Side-chain swaps in a minibinder against an archaeal DUF3303 protein

The target is a DUF3303 domain-containing protein from Archaea.

Target sequence: MIGIVILYKLKTPMSKAEVKKAKEEWEKFKKSIKKDVKLIGEYAHAWGTSYNGFMLMEAKSFDAFQKFWGEFRDVTRWYAIETHTIFGEKE

Starting minibinder sequence: HNAAGNGSALVVIPKGSSVIIRMLDKADGIVDIFFFNTSEFIKKNAKAFEELLEDLKRKFPDLEITVDIKKADGEILRKIITAKETVVTIKVV

Here is the predicted structure of the unmutated complex.
């Protein structure tokens, strides 16, 4: 089991229509997340850093995570312009 | 040019190094960063990580990958995997 932090930066500016579209796509994508990957929490508005927010995740293996990552970035790359991912082993 | 010999990259990472992998899609300005505090995680997962990088290079043909390695003695090494290098081998030594 691995623990994962994904810090993200969003493109600016985003119109109200773009924000709505991104949120709708993200909510749809979350429903497709496979059982070998768990989204523990999402945290927006990380002020005082270069990143806008972050996600906490767990995965059964790096292979499970890497498959999730490909799909995750397919959905999000048009508005999530930077990510920074950190891995740890779950104790 | 035949890319078979030029289409592969070997990344050699000394044990105990910290590693930052930056993937830059210059066409779209998209950056993805993986940070490993120690190379042991990469060693345990090398094949899956190679597959990830190769899948991304197939999806994003302009993808350039920079591997910054900080050795235990403080020496900093940089390996650049160009857009033309579509096969990636990672070896932790």
């Amino acid at each position: 089991m691995i623990g994962i932090v994904i810090l993200y930066k969003l493109k600016t500016p985003m119109s109200k229509a773009e924000v709505k579209k991104a949120k709708e796509e993200w909510e749809k994508f979350k429903k497709s997340i496979k059982k070998d990957v768990k989204l523990i929490g999402e945290y927006a508005h990380a002020w005082g850093t270069s990143y806008n927010g972050f996600m906490l995740m767990e995965a059964k293996s790096f292979d499970a995570f890497q498959k999730f990552w490909g799909e995750f970035r397919d959905v999000t790359r048009w508005y999530a312009i930077e990510t920074h991912t950190i891995f740890g082993e779950k104790e | 040019h035949n890319a078979a010999g030029n289409g592969s990259a070997l990344v050699v990472i000394p044990k105990g190094s910290s590693v930052i992998i930056r993937m830059l899609d210059k066409a779209d300005g998209i950056v993805d960063i993986f940070f490993f505090n120690t190379s042991e995680f990469i060693k345990k997962n090398a094949k899956a990580f190679e597959e990830l990088l190769e899948d991304l290079k197939r999806k994003f043909p302009d993808l350039e990958i920079t591997v910054d390695i900080k050795k235990a003695d403080g020496e900093i090494l940089r390996k650049i995997i160009t857009a033309k290098e579509t096969v990636v081998t990672i070896k932790v030594v």

Every structure and every shift in binding described here is a computational prediction, and none has been checked by experiment.

1. What word describes the predicted effect of p.Val31Lys/p.Phe34Tyr on binding? Decline, and a steep one. Both swaps sit in the binder's third strand, which pairs with a strand of the target. Val31 makes backbone hydrogen bonds to target Ile81 and Thr83, and lysine loses the link to Thr83. Phe34 lies against target Trp69, Thr85 and Phe87, whereas tyrosine only grazes Thr85. An added hydroxyl may suit that largely aromatic patch poorly, but either swap could be responsible. The starting design remains the template, the best design so far.

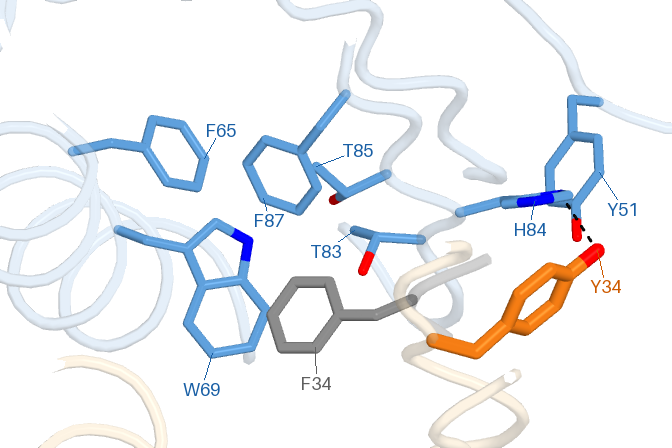
The p.Phe34Tyr swap, with the old side chain in gray, the new in orange, and target residues including Trp69, Thr85 and Phe87 in blue. Here and below, any dashes link polar atoms that lie close in one sampled model; the text counts only contacts that most of the models share.

2. Would p.Asp28Thr disrupt binding to the target? No, it is predicted to enhance it. Asp28, in a binder loop, forms a salt bridge with target Arg77. Threonine makes no lasting contact, but binder Asp32 now pairs with that arginine. Removing a competing negative charge plausibly frees Arg77 for a better-placed partner. Thr28 joins the template.

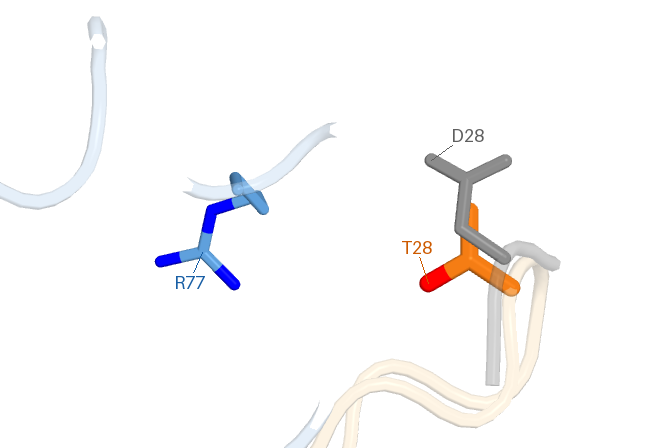
The p.Asp28Thr swap beside target Arg77.

3. Would ordering p.Phe60Asp give us a better binder than we have now? No, the prediction is a worse one. The ring of Phe60 reaches from a binder loop to rest on target Arg77, while aspartate finds no stable partner. Binder Phe41 gains contact with target Glu89, but binder Asp32 loses its bridge to Arg77. The ring may help hold the arginine in position, which an opposite charge alone seems unable to do. We keep Phe60.

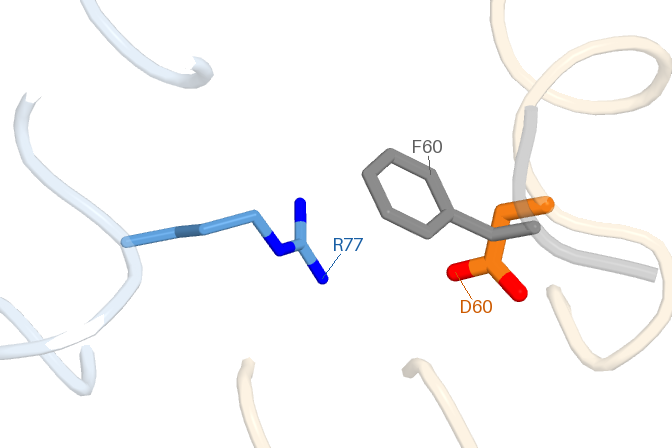
The p.Phe60Asp swap beside target Arg77.

4. How should we tag p.Ile30Val: better, worse or tie? A predicted tie. Valine is a carbon shorter than isoleucine, yet from this spot in the binder's third strand it still touches target Arg77 and Ile81. Both side chains are branched, nonpolar and comfortable in strands, so the extra carbon appears dispensable. The template keeps Ile30.

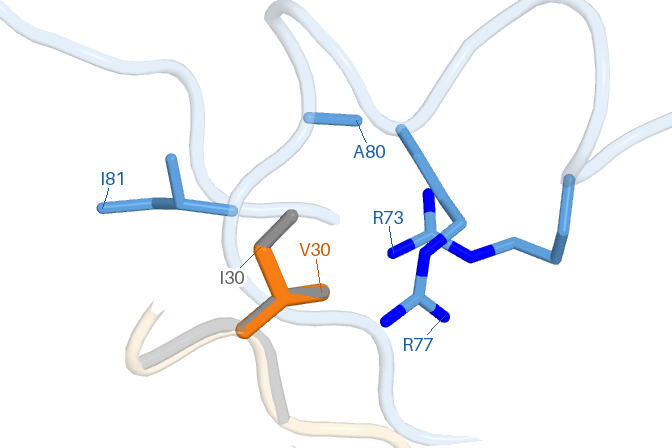
The p.Ile30Val swap among target Arg73, Arg77, Ala80 and Ile81.

5. Does p.Phe35Ser raise binding? In the prediction, it does. For all its size, Phe35 in the binder's third strand offers only a backbone hydrogen bond to target Thr85. Serine keeps that, extends the backbone pairing to target Phe87, hydrogen-bonds to His84 and touches Ile86. Binder Phe41 also reaches target Glu89. A small polar side chain probably lets the strands settle together while giving the histidine a partner. Ser35 is carried forward.

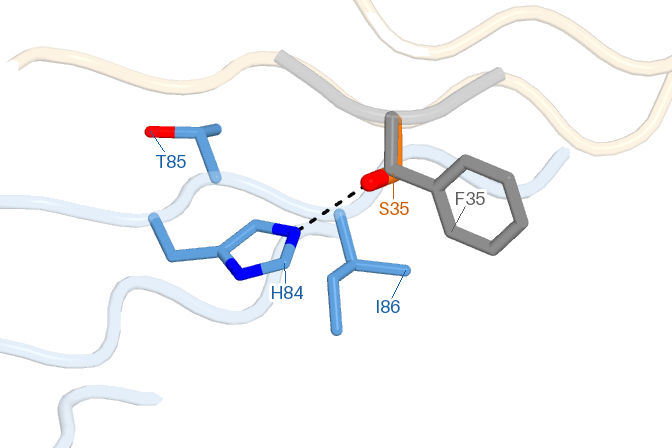
The p.Phe35Ser swap with target His84, Thr85 and Ile86.

6. Is binding preserved, improved or reduced following p.Glu51Lys? Preserved, as computed. This position in the binder's first helix holds no persistent contact with the target as either glutamate or lysine, which may be why even a charge reversal passes unnoticed. The template is unchanged.

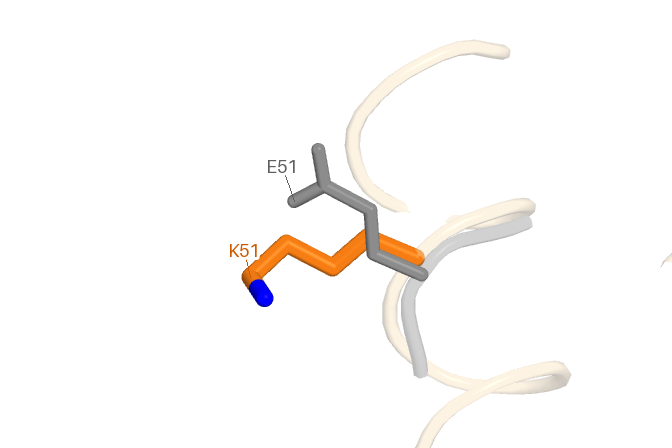
The p.Glu51Lys swap, with no target residue near enough to appear.

7. What change in binding is predicted for p.Ile33His? None. Like isoleucine, histidine in the binder's third strand pairs through its backbone with target Thr83 and Thr85 and leans on His84. It adds a hydrogen bond to the Thr83 backbone, and binder Ser35 nestles against His84. The new bond may merely repay the cost of taking a polar group out of water. Ile33 stays.

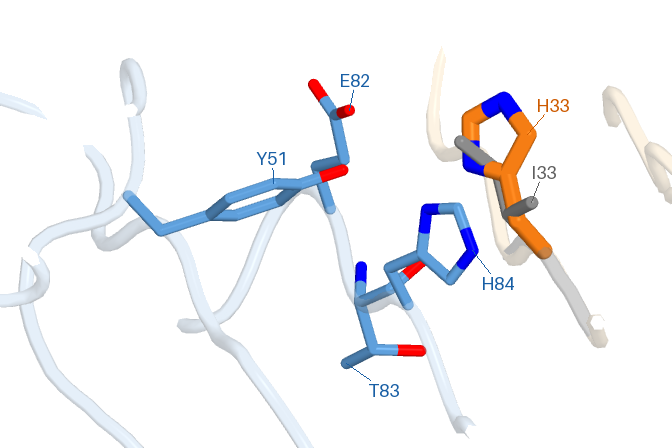
The p.Ile33His swap with target Tyr51, Glu82, Thr83 and His84.

8. Would p.Val31Ile disrupt binding? No, modelled binding looks undisturbed. Isoleucine retains valine's backbone hydrogen bonds to target Ile81 and Thr83, along with its contact with Glu82. This strand position seems to work mainly through its backbone, which either branched residue can present. We stay with Val31.

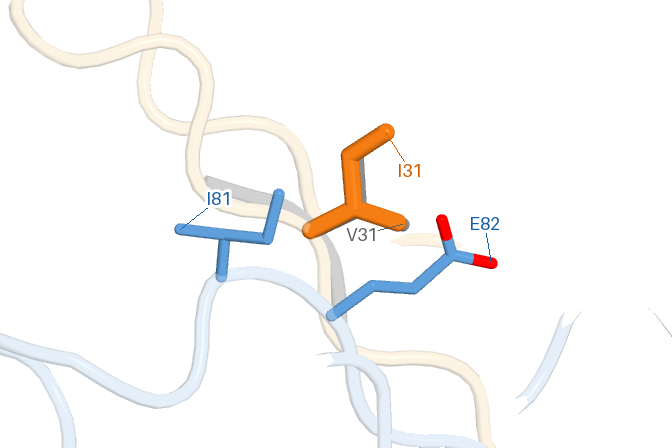
The p.Val31Ile swap next to target Ile81 and Glu82.

9. Would choosing p.Asp32Gln/p.Leu52His give us a better binder? No, this candidate is predicted to be far worse. Asp32, in the binder's third strand, forms salt bridges with target Arg73 and Arg77, hydrogen-bonds to Thr83 and touches Trp69. Neutral glutamine trades all this for a hydrogen bond to Trp69. In the binder's helix, His52 keeps leucine's contacts with target Gln66 and Trp69, though binder Leu56 slips off Trp69 and binder Phe34 picks up target Phe65. The lost charge is a plausible cause, but we cannot separate it from the effect of histidine. Neither swap is kept.

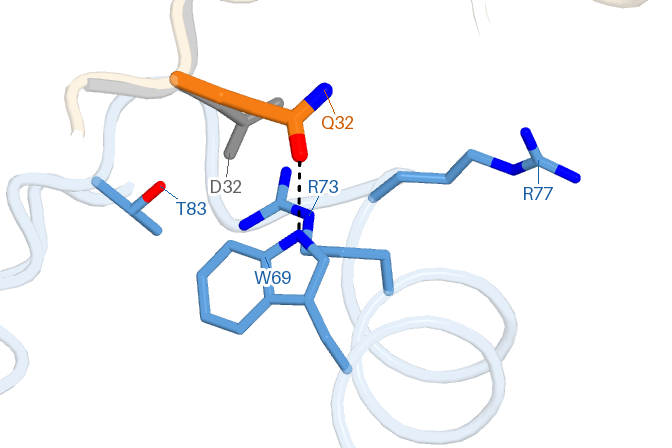
The p.Asp32Gln swap among target Trp69, Arg73, Arg77 and Thr83.

10. Which tag fits p.Asp32Ile: better, worse or tie? Worse, by a wide predicted margin. Isoleucine still meets target Trp69 but cannot pair with Arg73 or Arg77, or offer a side-chain hydrogen bond to Thr83. Elsewhere, binder Ser35 and Leu52 gain contact with target His84 and Phe65 respectively, and binder Glu51 nears the like-charged target Asp63. With position 32 changed alone, we can infer that its polar network matters greatly. Asp32 stays.

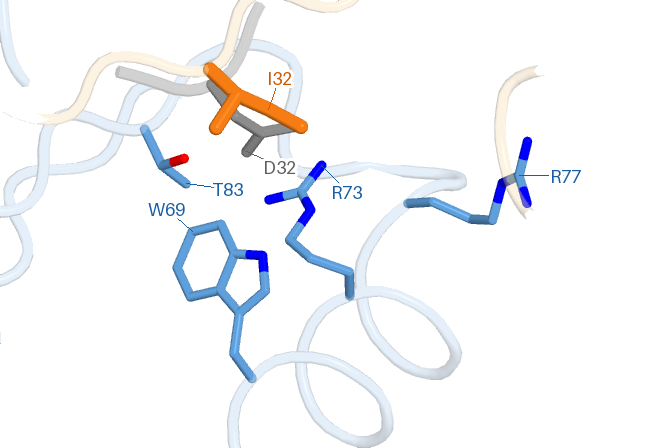
The p.Asp32Ile swap among target Trp69, Arg73, Arg77 and Thr83.

11. Does p.Leu56Phe raise binding? It doesn't; it is predicted to lower it. Leu56, in the binder's helix, rests on target Trp69, and the larger ring reaches Arg73 as well. Other contacts appear, including a hydrogen bond from binder Asp55 to target Gln66. However, binder Asp32 loses its bridge to target Arg77, binder Ser35 loses its backbone bond to target Phe87, and binder Glu51 approaches target Asp63. The added bulk may unsettle the neighboring polar network. We keep Leu56.

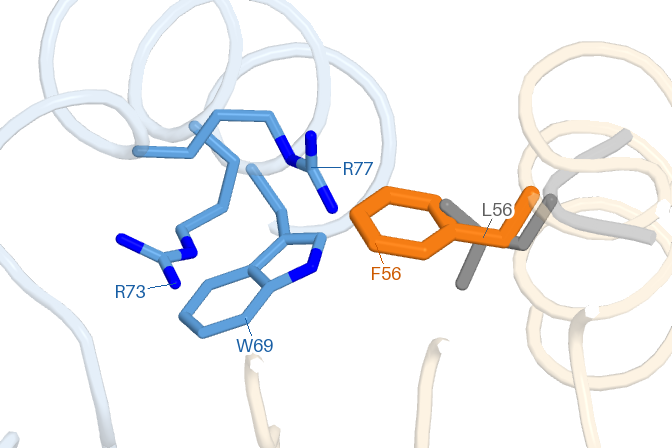
The p.Leu56Phe swap with target Trp69, Arg73 and Arg77.

12. Does p.Phe60His leave binding preserved, improved or reduced? Preserved, in the prediction. Histidine lies against target Arg77 as phenylalanine does, which aspartate fails to do, so a flat ring may be what this loop position needs. Binder Ala48 and Glu51 draw nearer target Asp63, and binder Ser35 loses its backbone bond to target Phe87, with no clear net cost. The template retains Phe60.

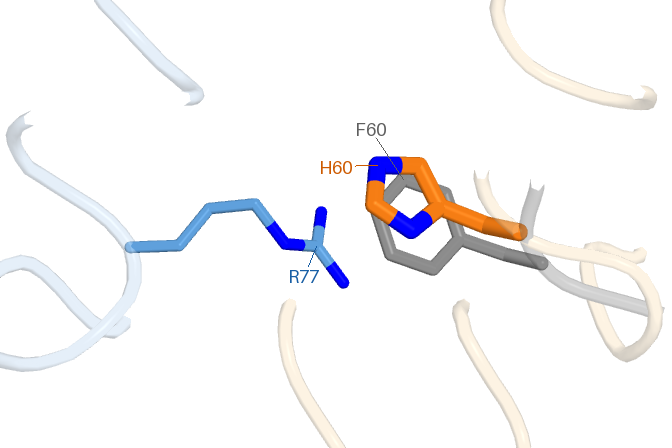
The p.Phe60His swap beside target Arg77.

13. What consequence for binding should we expect from p.Ala48Glu? None. Ala48, in the binder's helix, touches target Phe62, and glutamate keeps that contact while extending to Asp63. Any benefit from the extra surface may be offset by bringing two acidic groups together. Ala48 remains.

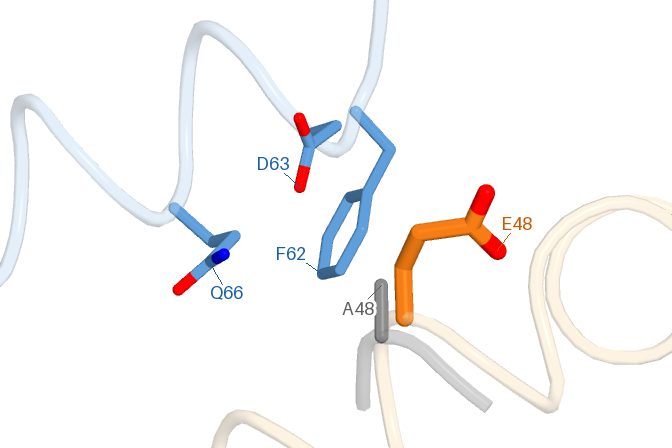
The p.Ala48Glu swap with target Phe62, Asp63 and Gln66.

14. Would p.Asp32Tyr disrupt binding? Yes, predicted binding weakens. Tyrosine lies against target Trp69 and Arg73 but gives up aspartate's salt bridges and its hydrogen bond to Thr83. Binder Leu56 and Phe60 now touch Arg73, while binder Lys59 loses its bridge to target Asp74 and sits near that same positive arginine. Contact between the ring and Arg73 may soften the loss compared with isoleucine, but apparently cannot replace the charge. Asp32 stays again.

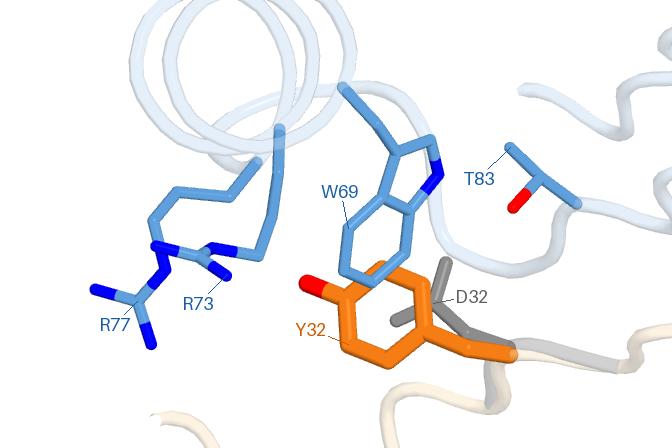
The p.Asp32Tyr swap among target Trp69, Arg73, Arg77 and Thr83.

15. Would ordering p.Lys44His get us a better binder? No, the prediction is an equivalent one. Lys44, in the binder's helix, forms a salt bridge with target Glu89, and histidine makes no lasting contact in its place. Salt bridges seem to differ greatly in worth, and water may readily substitute for this one. We keep Lys44.

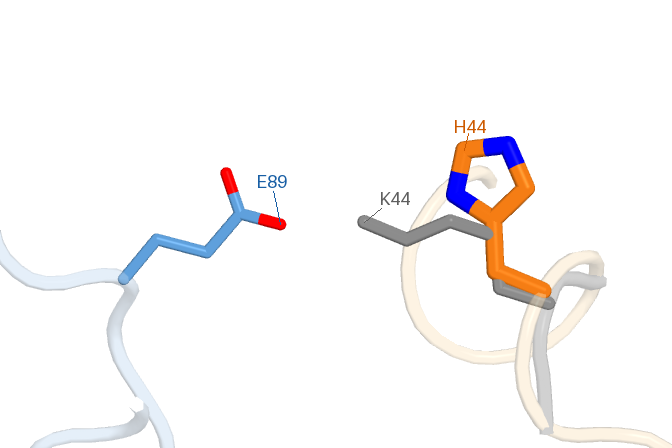
The p.Lys44His swap near target Glu89.

16. Is p.Thr38Ser better, worse or a tie? A computed tie. Neither residue engages the target in any sustained way from this binder loop. Serine keeps the hydroxyl and sheds only a methyl group, so there is probably little for the interface to feel. Thr38 stays.

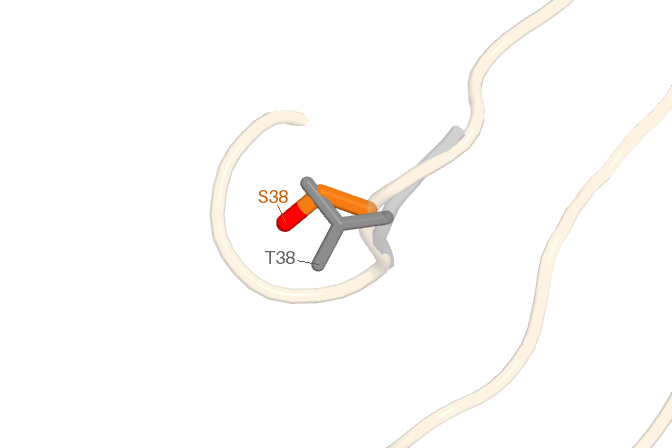
The p.Thr38Ser swap, with no target residue close enough to be shown.

17. Does p.Phe49Leu/p.Glu51Lys raise binding? It does, according to the prediction. Both swaps lie in the binder's helix. Leucine touches target Phe62 just as phenylalanine does, and position 51 still has no firm partner, so the contacts do not explain the gain. Since p.Glu51Lys alone ties on this same template, the leucine seems to be needed, either by itself or together with the lysine. Perhaps it fits more easily beside Phe62. Both swaps enter the template.

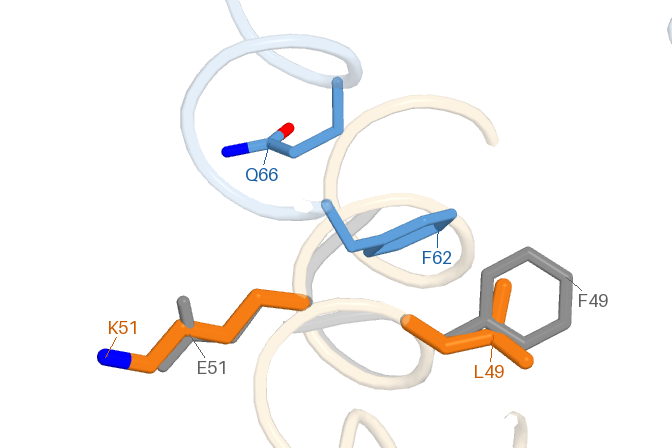
The p.Phe49Leu/p.Glu51Lys swaps with target Phe62 and Gln66.

18. Is binding preserved, improved or reduced after p.Ile33Asn/p.Phe34Asn? Reduced, as modelled. In the binder's third strand, Asn33 maintains the pairing with target Thr83 and Thr85 and the contact with His84, adding a bond to the Thr83 backbone. Asn34 still reaches target Phe87 but lets go of Trp69 and Thr85. Binder Ile30 also leaves target Ile81, although binder Ser35 and Phe36 gain target Ile86 and Phe62 respectively. The missing ring is a reasonable suspect, but neither swap is tested alone. The template stands.

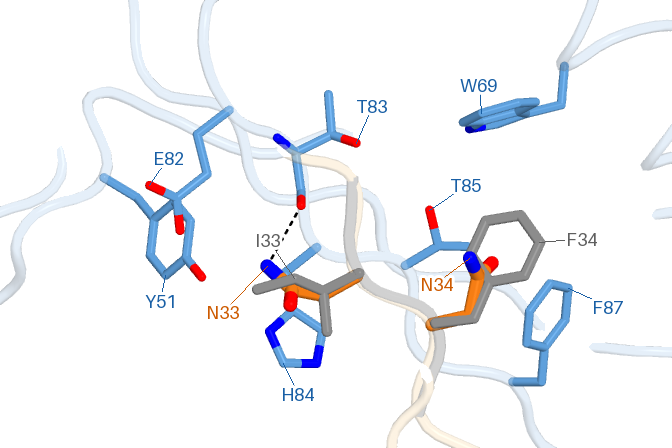
The p.Ile33Asn/p.Phe34Asn swaps with target residues including Trp69, Thr83, His84, Thr85 and Phe87.

19. Which word sums up predicted binding after p.Asp25Gly/p.Phe34Ile? Decline. Glycine removes a salt bridge between the binder's second strand and target Arg77, and may loosen that strand. Ile34 holds on to target Phe87 but not Trp69 or Thr85. Binder Leu52 gains Trp69, yet binder Ile30 parts from target Ile81, Asp32 loses its bridge to Arg77, and Ser35 loses its backbone bond to Phe87. Either swap could drive these scattered losses, and neither is adopted.

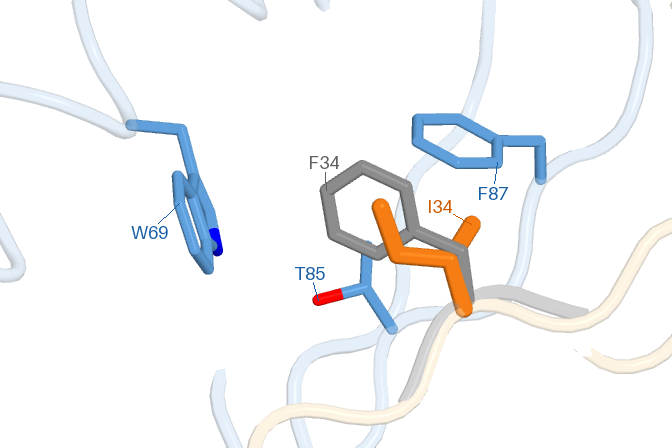
The p.Phe34Ile swap with target Trp69, Thr85 and Phe87.

The best design overall is candidate 17, which carries p.Asp28Thr/p.Phe35Ser/p.Phe49Leu/p.Glu51Lys. It is predicted to bind far better than the starting design, and its interface is modelled with confidence.

Its sequence: HNAAGNGSALVVIPKGSSVIIRMLDKATGIVDIFSFNTSEFIKKNAKALEKLLEDLKRKFPDLEITVDIKKADGEILRKIITAKETVVTIKVV

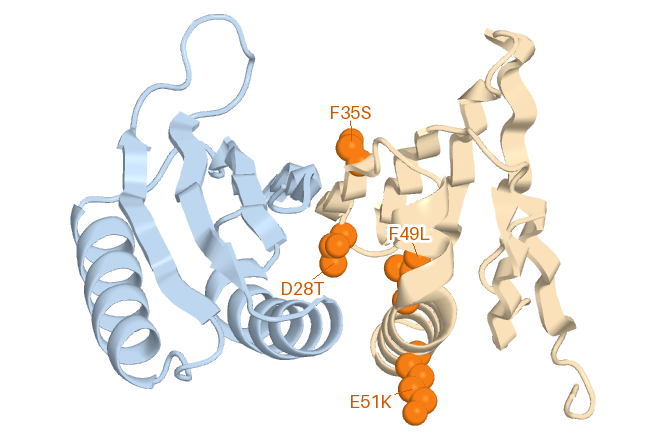
The whole final complex, with the target in pale blue, the binder in pale orange, and side chains that differ from the start as orange spheres.

So what does this target want from a binder? The predictions favor a strand whose backbone, at binder positions 31, 33 and 35, pairs with the target from Ile81 to Phe87. Valine or isoleucine serves at 30 and 31, and isoleucine or histidine at 33, while small, polar serine is preferred to phenylalanine at 35.

The clearest side-chain preference is for aspartate at binder position 32, facing target Arg73, Arg77 and Thr83. Around it, the predictions favor neutral threonine over another aspartate at binder position 28, and a ring at 60. For nonpolar contact, they favor binder Leu56 against target Trp69, and binder Leu49, tested only alongside Lys51, against target Phe62. Binder Phe34 spans target Trp69, Thr85 and Phe87 and is prudent to keep, since every candidate replacing it fares worse, though always with a second swap present.

The changes tried singly at binder positions 38, 44, 48 and 51 make little predicted difference. What the predictions advise against is removing the charge at 32, enlarging Leu56 to phenylalanine, or replacing the ring at 60 with aspartate.